The starting design was a nanobody directed at a DRBM domain-containing protein from the Patescibacteria group. All structures and binding effects described here were computed rather than measured.

Target sequence: MDQKENGYRAAAKFILENVVCELPEIIEKKLYMDPKSRFQERAQEKESITPSYRVMEESGPDHDKKFVVGVYLGEELIAEGKGSSKQEAQKDAALRALENRGW

Starting nanobody: EVQLLESGGGLVQPGGSLRLSCAASGRTVSTYFLAWFRQAPGKERELVSEIGPLGGTKYADSVKGRFTISRDNSKNTLYLQMNSLKPEDTAVYYCNAERIRGGLHDDYWGQGTLVTVSS

A model of the two together, with the target as the first chain:
Amino acid sequence: MDQKENGYRAAAKFILENVVCELPEIIEKKLYMDPKSRFQERAQEKESITPSYRVMEESGPDHDKKFVVGVYLGEELIAEGKGSSKQEAQKDAALRALENRGW
Amino acid sequence: EVQLLESGGGLVQPGGSLRLSCAASGRTVSTYFLAWFRQAPGKERELVSEIGPLGGTKYADSVKGRFTISRDNSKNTLYLQMNSLKPEDTAVYYCNAERIRGGLHDDYWGQGTLVTVSS
Repeated sequence: MDQKENGYRAAAKFILENVVCELPEIIEKKLYMDPKSRFQERAQEKESITPSYRVMEESGPDHDKKFVVGVYLGEELIAEGKGSSKQEAQKDAALRALENRGW
Repeated sequence: EVQLLESGGGLVQPGGSLRLSCAASGRTVSTYFLAWFRQAPGKERELVSEIGPLGGTKYADSVKGRFTISRDNSKNTLYLQMNSLKPEDTAVYYCNAERIRGGLHDDYWGQGTLVTVSS
């Protein structure tokens, strides 16, 4: 652990407090939520819909599986994601859905 | 049965820009995930950016805000706009097209185009 980081945190805090600054809010909104949680929050906020996920394709041997997952709002397919597990592919689909919706 | 041909690489000064193109032939790639990877000397190949068949994009942290991936399905072509180039971006850039459909995994690669960022 690097104790010099405490000095940098104090300087960063000082800058934020002394400038009318929207940067911390923008950064925190983008960085602290995982993509599935972010997309669910936005979908509920914007459209009052909970997203659903469907495995669209899978391929490969058990030790090297590949999945394609679609994420839906109602009947609308918003994005497809891929990954080596269903969960990874769901997260990828959610991330791409956020990009497609500009959220 | 898909052939990928990259172009647009070259020598550029730091801070400069390049636009890479990847022309696909043999089959339309509109249903494929399309990506740019790069490999610098002595390093492993890394993902630079990817765009899904429905348009969702992903970027490596090191290129966010500087690089823009796009696709033009009518021209069967993938692009990478590279701005504010740094010496660390020097690498061979590879085009990739990937599709998983009907239990099959299609995974095609181009031969690469060299980008050198040097003063």

Residues are numbered sequentially along each chain, not by an antibody scheme. The binder lay across the target's strands and a neighbouring helix. In CDR1, Phe33 packed on target Glu80, Gly81, Lys82 and Arg96. In CDR2, Glu50 formed salt bridges with target Lys82 and Arg96, and Lys58 with target Asp92, while Leu54 and Gly56 made backbone hydrogen bonds to the helix. In CDR3, Glu98 paired with target Lys82, Ile100 rested on the strands, and Gly102 and Gly103 made backbone hydrogen bonds to target Glu57 and Ser59, respectively. Each variant was made by editing the incumbent, the best binder so far.

Leucine 54 to isoleucine, set against the starting design, gave the variant the advantage in predicted binding. Both side chains packed on target Leu77 and Ala79, but isoleucine also reached Glu80, although the backbone hydrogen bond to target Asn100 was absent from this model. Branching nearer the backbone may have suited the strand surface. The edit was carried forward.

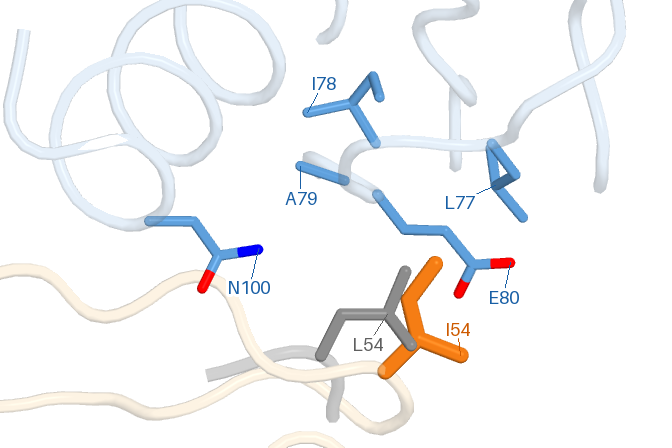
Leucine 54 to isoleucine near target Leu77, Ala79 and Glu80, with the old side chain gray, the new one orange and target residues blue. The close-ups each come from a single predicted structure, whose polar contacts are dashed; some don't hold up in repeat predictions, and the text doesn't count them.

With glycine 103 changed to isoleucine, binding was predicted to be poorer. Isoleucine only grazed target Ser59, and the backbone hydrogen bond to that residue passed to binder Gly102. The added bulk apparently gained little, and glycine stayed.

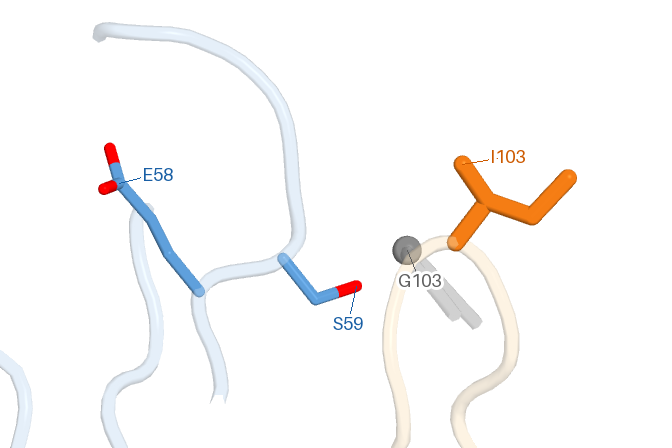
Glycine 103 to isoleucine, with target Glu58 and Ser59.

Predicted binding after isoleucine 100 to methionine was essentially unchanged. Methionine kept the packing on target Lys66 and Val68 and extended to Lys82, while binder Gly103 lost its hydrogen bond to target Ser59. Gain and loss may have cancelled, and the incumbent stood.

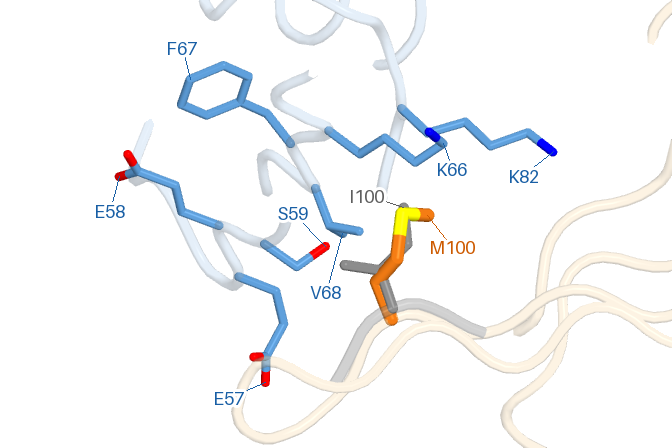
Isoleucine 100 to methionine, with target Lys66, Val68 and Lys82.

Glycine 102 to aspartate appeared to leave the computed affinity higher. The backbone hydrogen bond to target Glu57 persisted, and binder Ile100 now packed on that residue too. Aspartate brought a negative charge close to the glutamate, so charge pairing could not explain the gain; it may instead have steadied the loop. This variant became the incumbent.

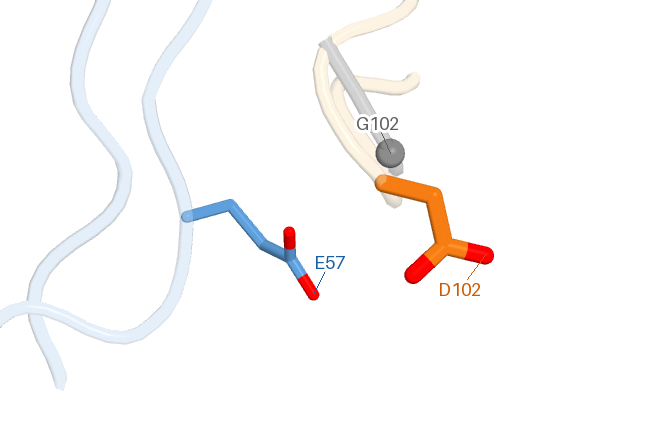
Glycine 102 to aspartate, with target Glu57.

The histidine 105 to isoleucine variant was predicted to bind worse. Histidine had only brushed target Ser59 and Lys66, whereas isoleucine packed on both and on Gly60, and CDR3 gained other contacts. However, binder Ile54 and Gly56 lost the hydrogen bonds they made to target Asn100 in the incumbent, and binder Phe33 left target Gly81. Closer contact in CDR3 seemed to come at the other loops' expense, and the edit was dropped.

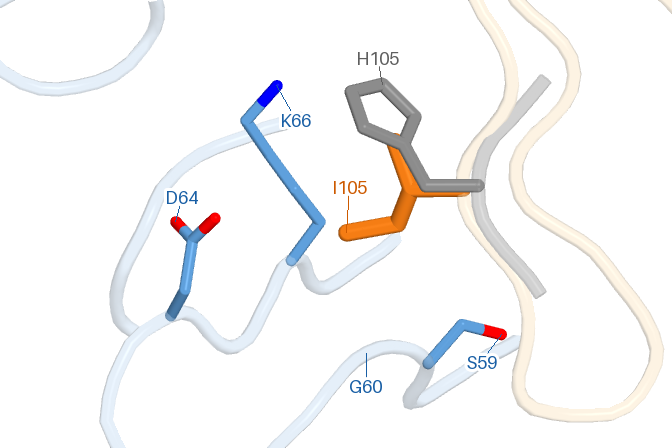
Histidine 105 to isoleucine, with target Ser59, Gly60 and Lys66 and the old binder laid onto the new pose.

Phenylalanine 33 to tyrosine gave the incumbent a large predicted advantage. The ring still packed on target Lys82 and Arg96 but no longer on Glu80 or Gly81, and binder Ile100 slid from target Glu57 and Glu58 toward Lys82. A ring lying close against a strand glycine probably had little room for an extra hydroxyl.

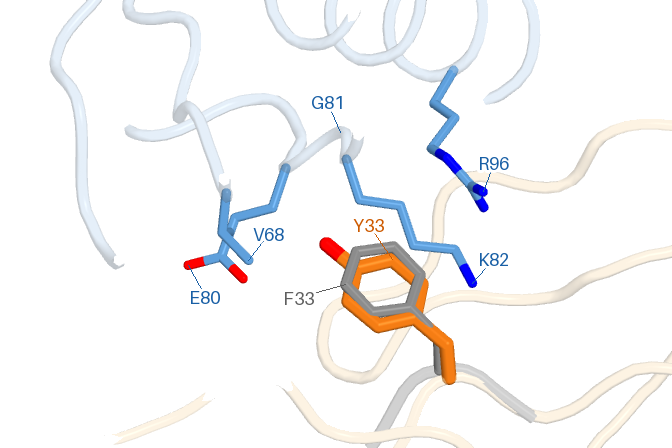
Phenylalanine 33 to tyrosine, with target Glu80, Gly81, Lys82 and Arg96.

If aspartate 102 was changed to histidine, binding was expected to be poorer. The backbone hydrogen bond to target Glu57 survived and the like-charge pairing disappeared, but binder Ile100 no longer packed on that glutamate. This supported the inference that aspartate helped by shaping the loop, and it was retained.

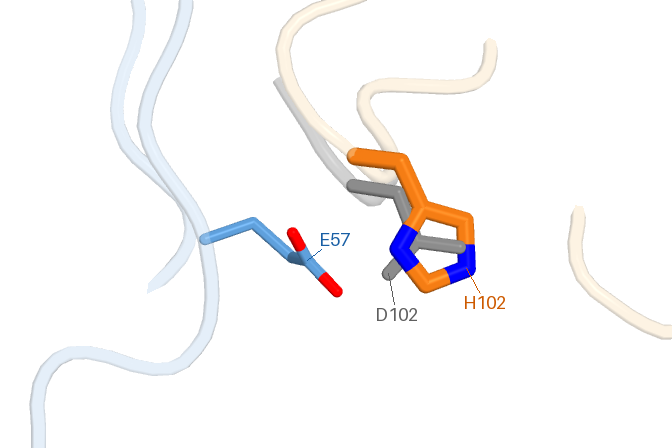
Aspartate 102 to histidine, with target Glu57.

Modelled binding after glutamate 98 to glycine was greatly reduced. The salt bridge to target Lys82 vanished, and glycine made no lasting contact. Binder Ile54, Thr57 and Gly103 also lost contacts with target Glu80, Glu99 and Ser59, respectively. The glutamate probably both complemented the lysine and helped seat the binder, and it was kept.

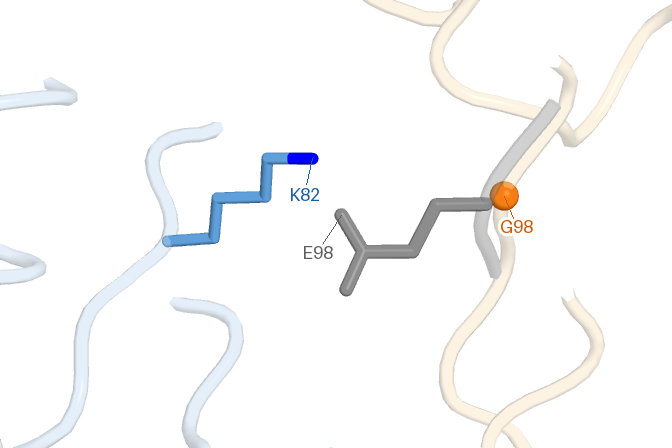
Glutamate 98 to glycine, with target Lys82.

Glycine 103 to phenylalanine left the predicted affinity far lower. The backbone hydrogen bond to target Ser59 remained, but binder Ile100 came away from target Glu57 and Glu58, and binder Thr57 lost its bond to target Glu99. Together with the isoleucine result, this suggested that the loop needed glycine's small size or flexibility here.

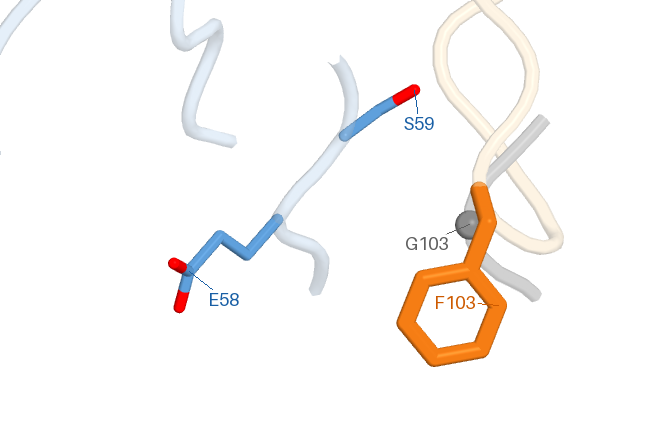
Glycine 103 to phenylalanine, with target Glu58 and Ser59.

For the isoleucine 100 to tryptophan variant, the modelled interface bound worse. Tryptophan packed on target Lys66 and Val68 but gave up Glu57 and Glu58, and binder Gly103 lost its bond to target Ser59. The site had tolerated flexible methionine, but a broad, rigid ring seemed to fit less well. Isoleucine remained.

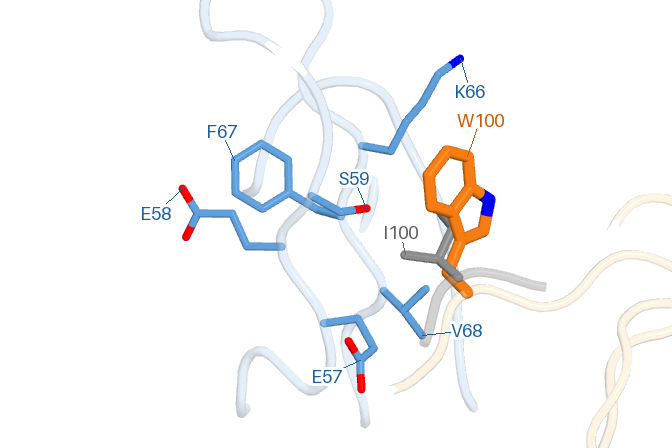
Isoleucine 100 to tryptophan, with target Glu57, Glu58, Lys66 and Val68.

Threonine 57 to histidine tied with the incumbent in predicted binding. Threonine had hydrogen-bonded to Glu99 on the target helix; histidine did likewise and added packing and a backbone hydrogen bond to the same residue. The extra contacts brought no clear benefit, and the edit was not adopted.

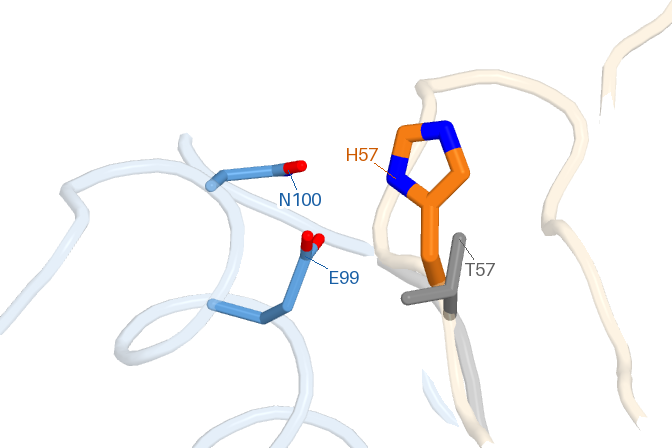
Threonine 57 to histidine, with target Glu99 and Asn100.

When threonine 31 to asparagine was combined with isoleucine 54 to leucine, binding was predicted to be poorer. Neither residue at position 31 held a contact with the target. Leucine gave up the packing on target Glu80, and binder Thr57 lost its bond to target Glu99. The result agreed with the earlier preference for isoleucine, though an effect of asparagine could not be excluded. Both edits were dropped.

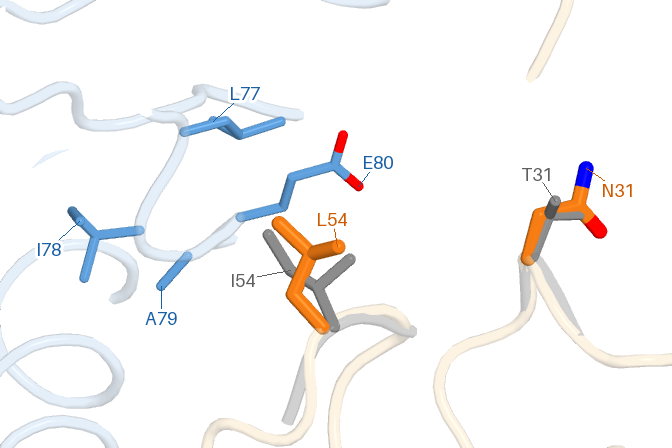
Isoleucine 54 to leucine and threonine 31 to asparagine, with target Leu77, Ala79 and Glu80.

Predicted binding after glycine 52 to lysine was sharply reduced. Glycine had only lightly touched target Arg96, and the variant could not be placed on the target with confidence. A long, positive side chain may have been crowded or repelled there, but no reliable contacts were available to show it.

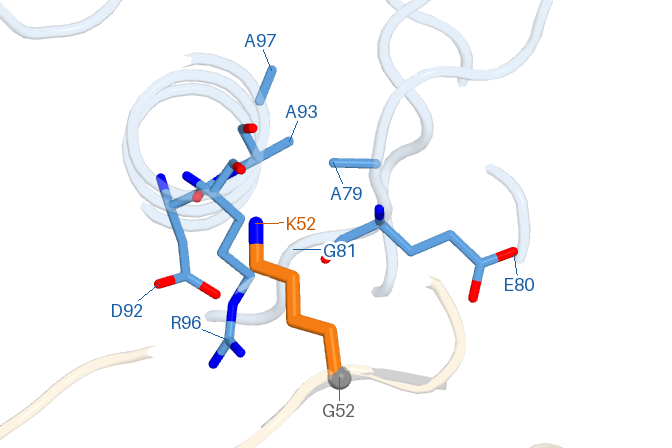
Glycine 52 to lysine, laid onto the earlier design's pose, with target Ala79, Gly81 and Arg96.

Glycine 52 to aspartate left the computed affinity much lower. Aspartate found no stable partner and the binder shifted, with Ile54 losing target Glu80 and Asn100, and Gly56 losing target Arg96. Since both charges had fared badly, lack of space was the likelier explanation. Glycine stayed.

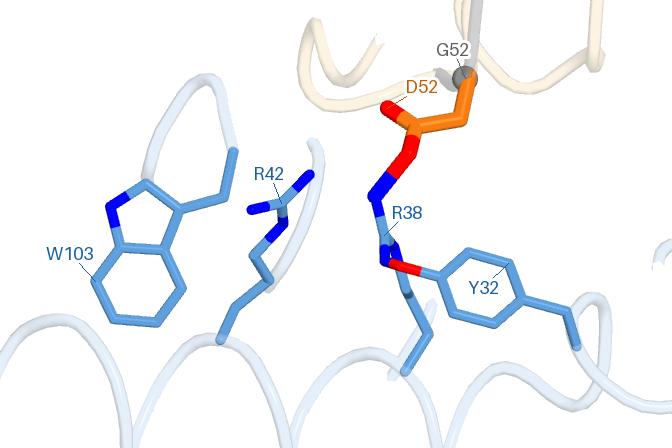
Glycine 52 to aspartate, with target Tyr32, Arg38, Arg42 and Trp103 and the old binder laid onto the new pose.

The glycine 56 to glutamate variant was expected to bind far worse. Glycine's backbone hydrogen bonds to target Arg96 and Asn100 were lost. Glutamate packed on Arg96 and bonded to the backbone of target Glu80, but lay near that residue's negative charge, while binder Phe33 and Ile54 shed contacts. The side chain probably disturbed the close fit of CDR2 against the helix, and the edit was discarded.

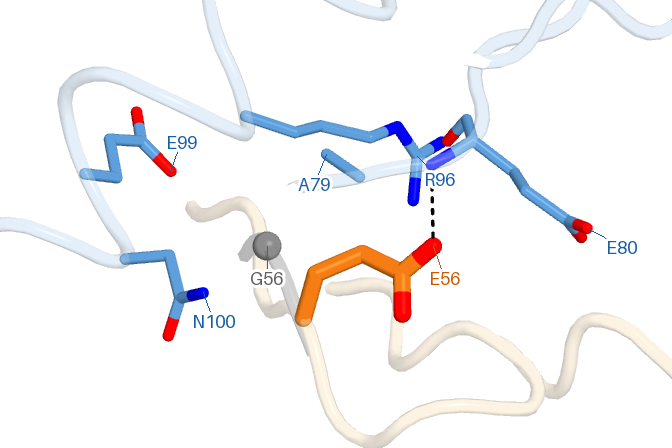
Glycine 56 to glutamate, with target Glu80, Arg96 and Asn100.

Phenylalanine 33 to leucine together with lysine 58 to asparagine left the incumbent far ahead in predicted binding. No dependable pose emerged. The edits removed both the ring over target Gly81 and the charge that paired with target Asp92, so the loss could not be assigned to either alone.

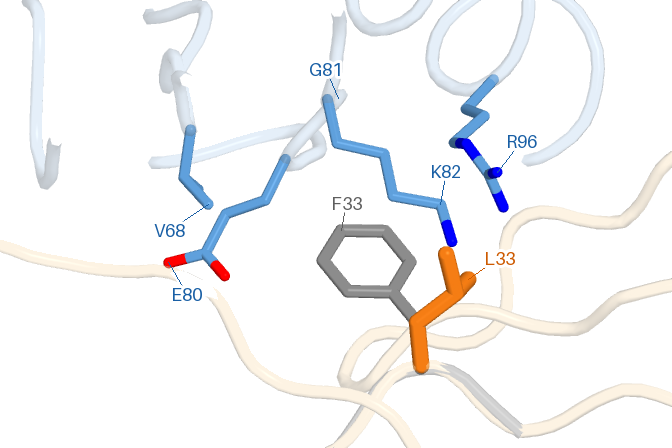
Phenylalanine 33 to leucine, from the paired variant laid onto the earlier design's pose, with target Glu80, Gly81, Lys82 and Arg96.

With threonine 57 changed to lysine and isoleucine 100 to valine, binding was predicted to be better. Lysine replaced threonine's hydrogen bond to target Glu99 with a backbone bond and packing, though it formed no salt bridge. Valine kept the packing on target Glu57, Glu58 and Val68 and traded Lys66 for Ser59. A positive charge near the glutamate or a more compact fit on the strands could have helped, but neither edit was tested alone. Both were carried forward.

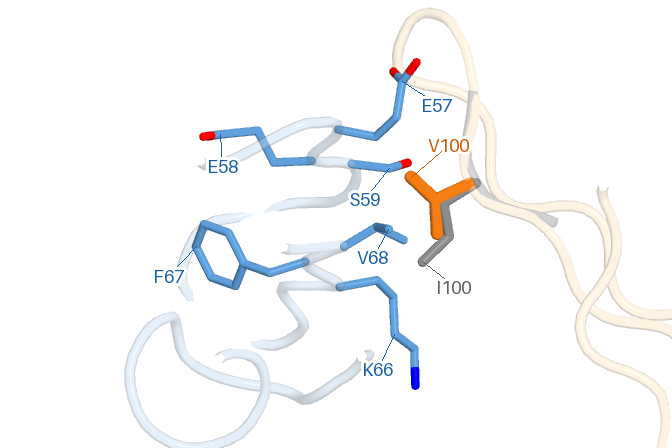
Isoleucine 100 to valine, from the paired variant, with target Glu57, Glu58, Ser59, Lys66 and Val68.

That variant was the best overall. Carrying Ile54, Lys57, Val100 and Asp102, it had a confidently modelled interface and was predicted to bind far better than the starting design.

Final nanobody: EVQLLESGGGLVQPGGSLRLSCAASGRTVSTYFLAWFRQAPGKERELVSEIGPIGGKKYADSVKGRFTISRDNSKNTLYLQMNSLKPEDTAVYYCNAERVRDGLHDDYWGQGTLVTVSS

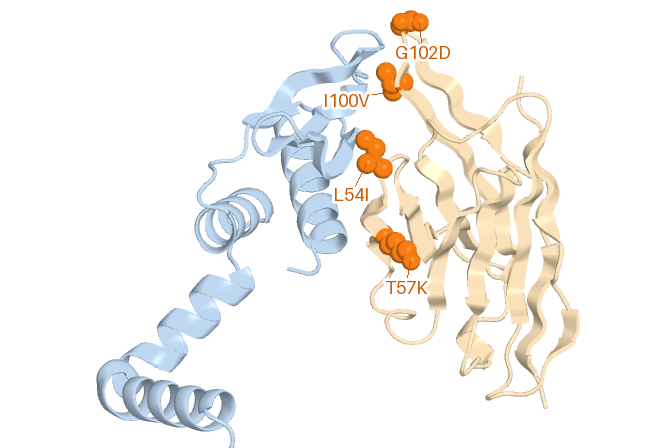
The final complex, with the target pale blue, the binder pale orange and side chains differing from the start as orange spheres.

The predictions favored a binder that fitted closely across both the strands and the helix. At the centre they favored phenylalanine at binder position 33, over target Gly81, and glutamate at 98, paired with target Lys82. The salt bridges from binder Glu50 to target Lys82 and Arg96, and from binder Lys58 to target Asp92, persisted in the final model but were not tested individually. On the strands, the preferred side chains were compact and aliphatic: isoleucine at binder position 54, and valine at 100 in company with lysine at 57 against the helix. Aspartate was favored at binder position 102 despite the nearby target Glu57.

The predictions argued against replacing the binder's glycines at 52, 56 and 103, adding a hydroxyl to the ring at 33, or placing tryptophan at 100. They also cautioned against gaining local packing, as isoleucine did at 105, while giving up the backbone hydrogen bonds that held CDR2 to the target helix.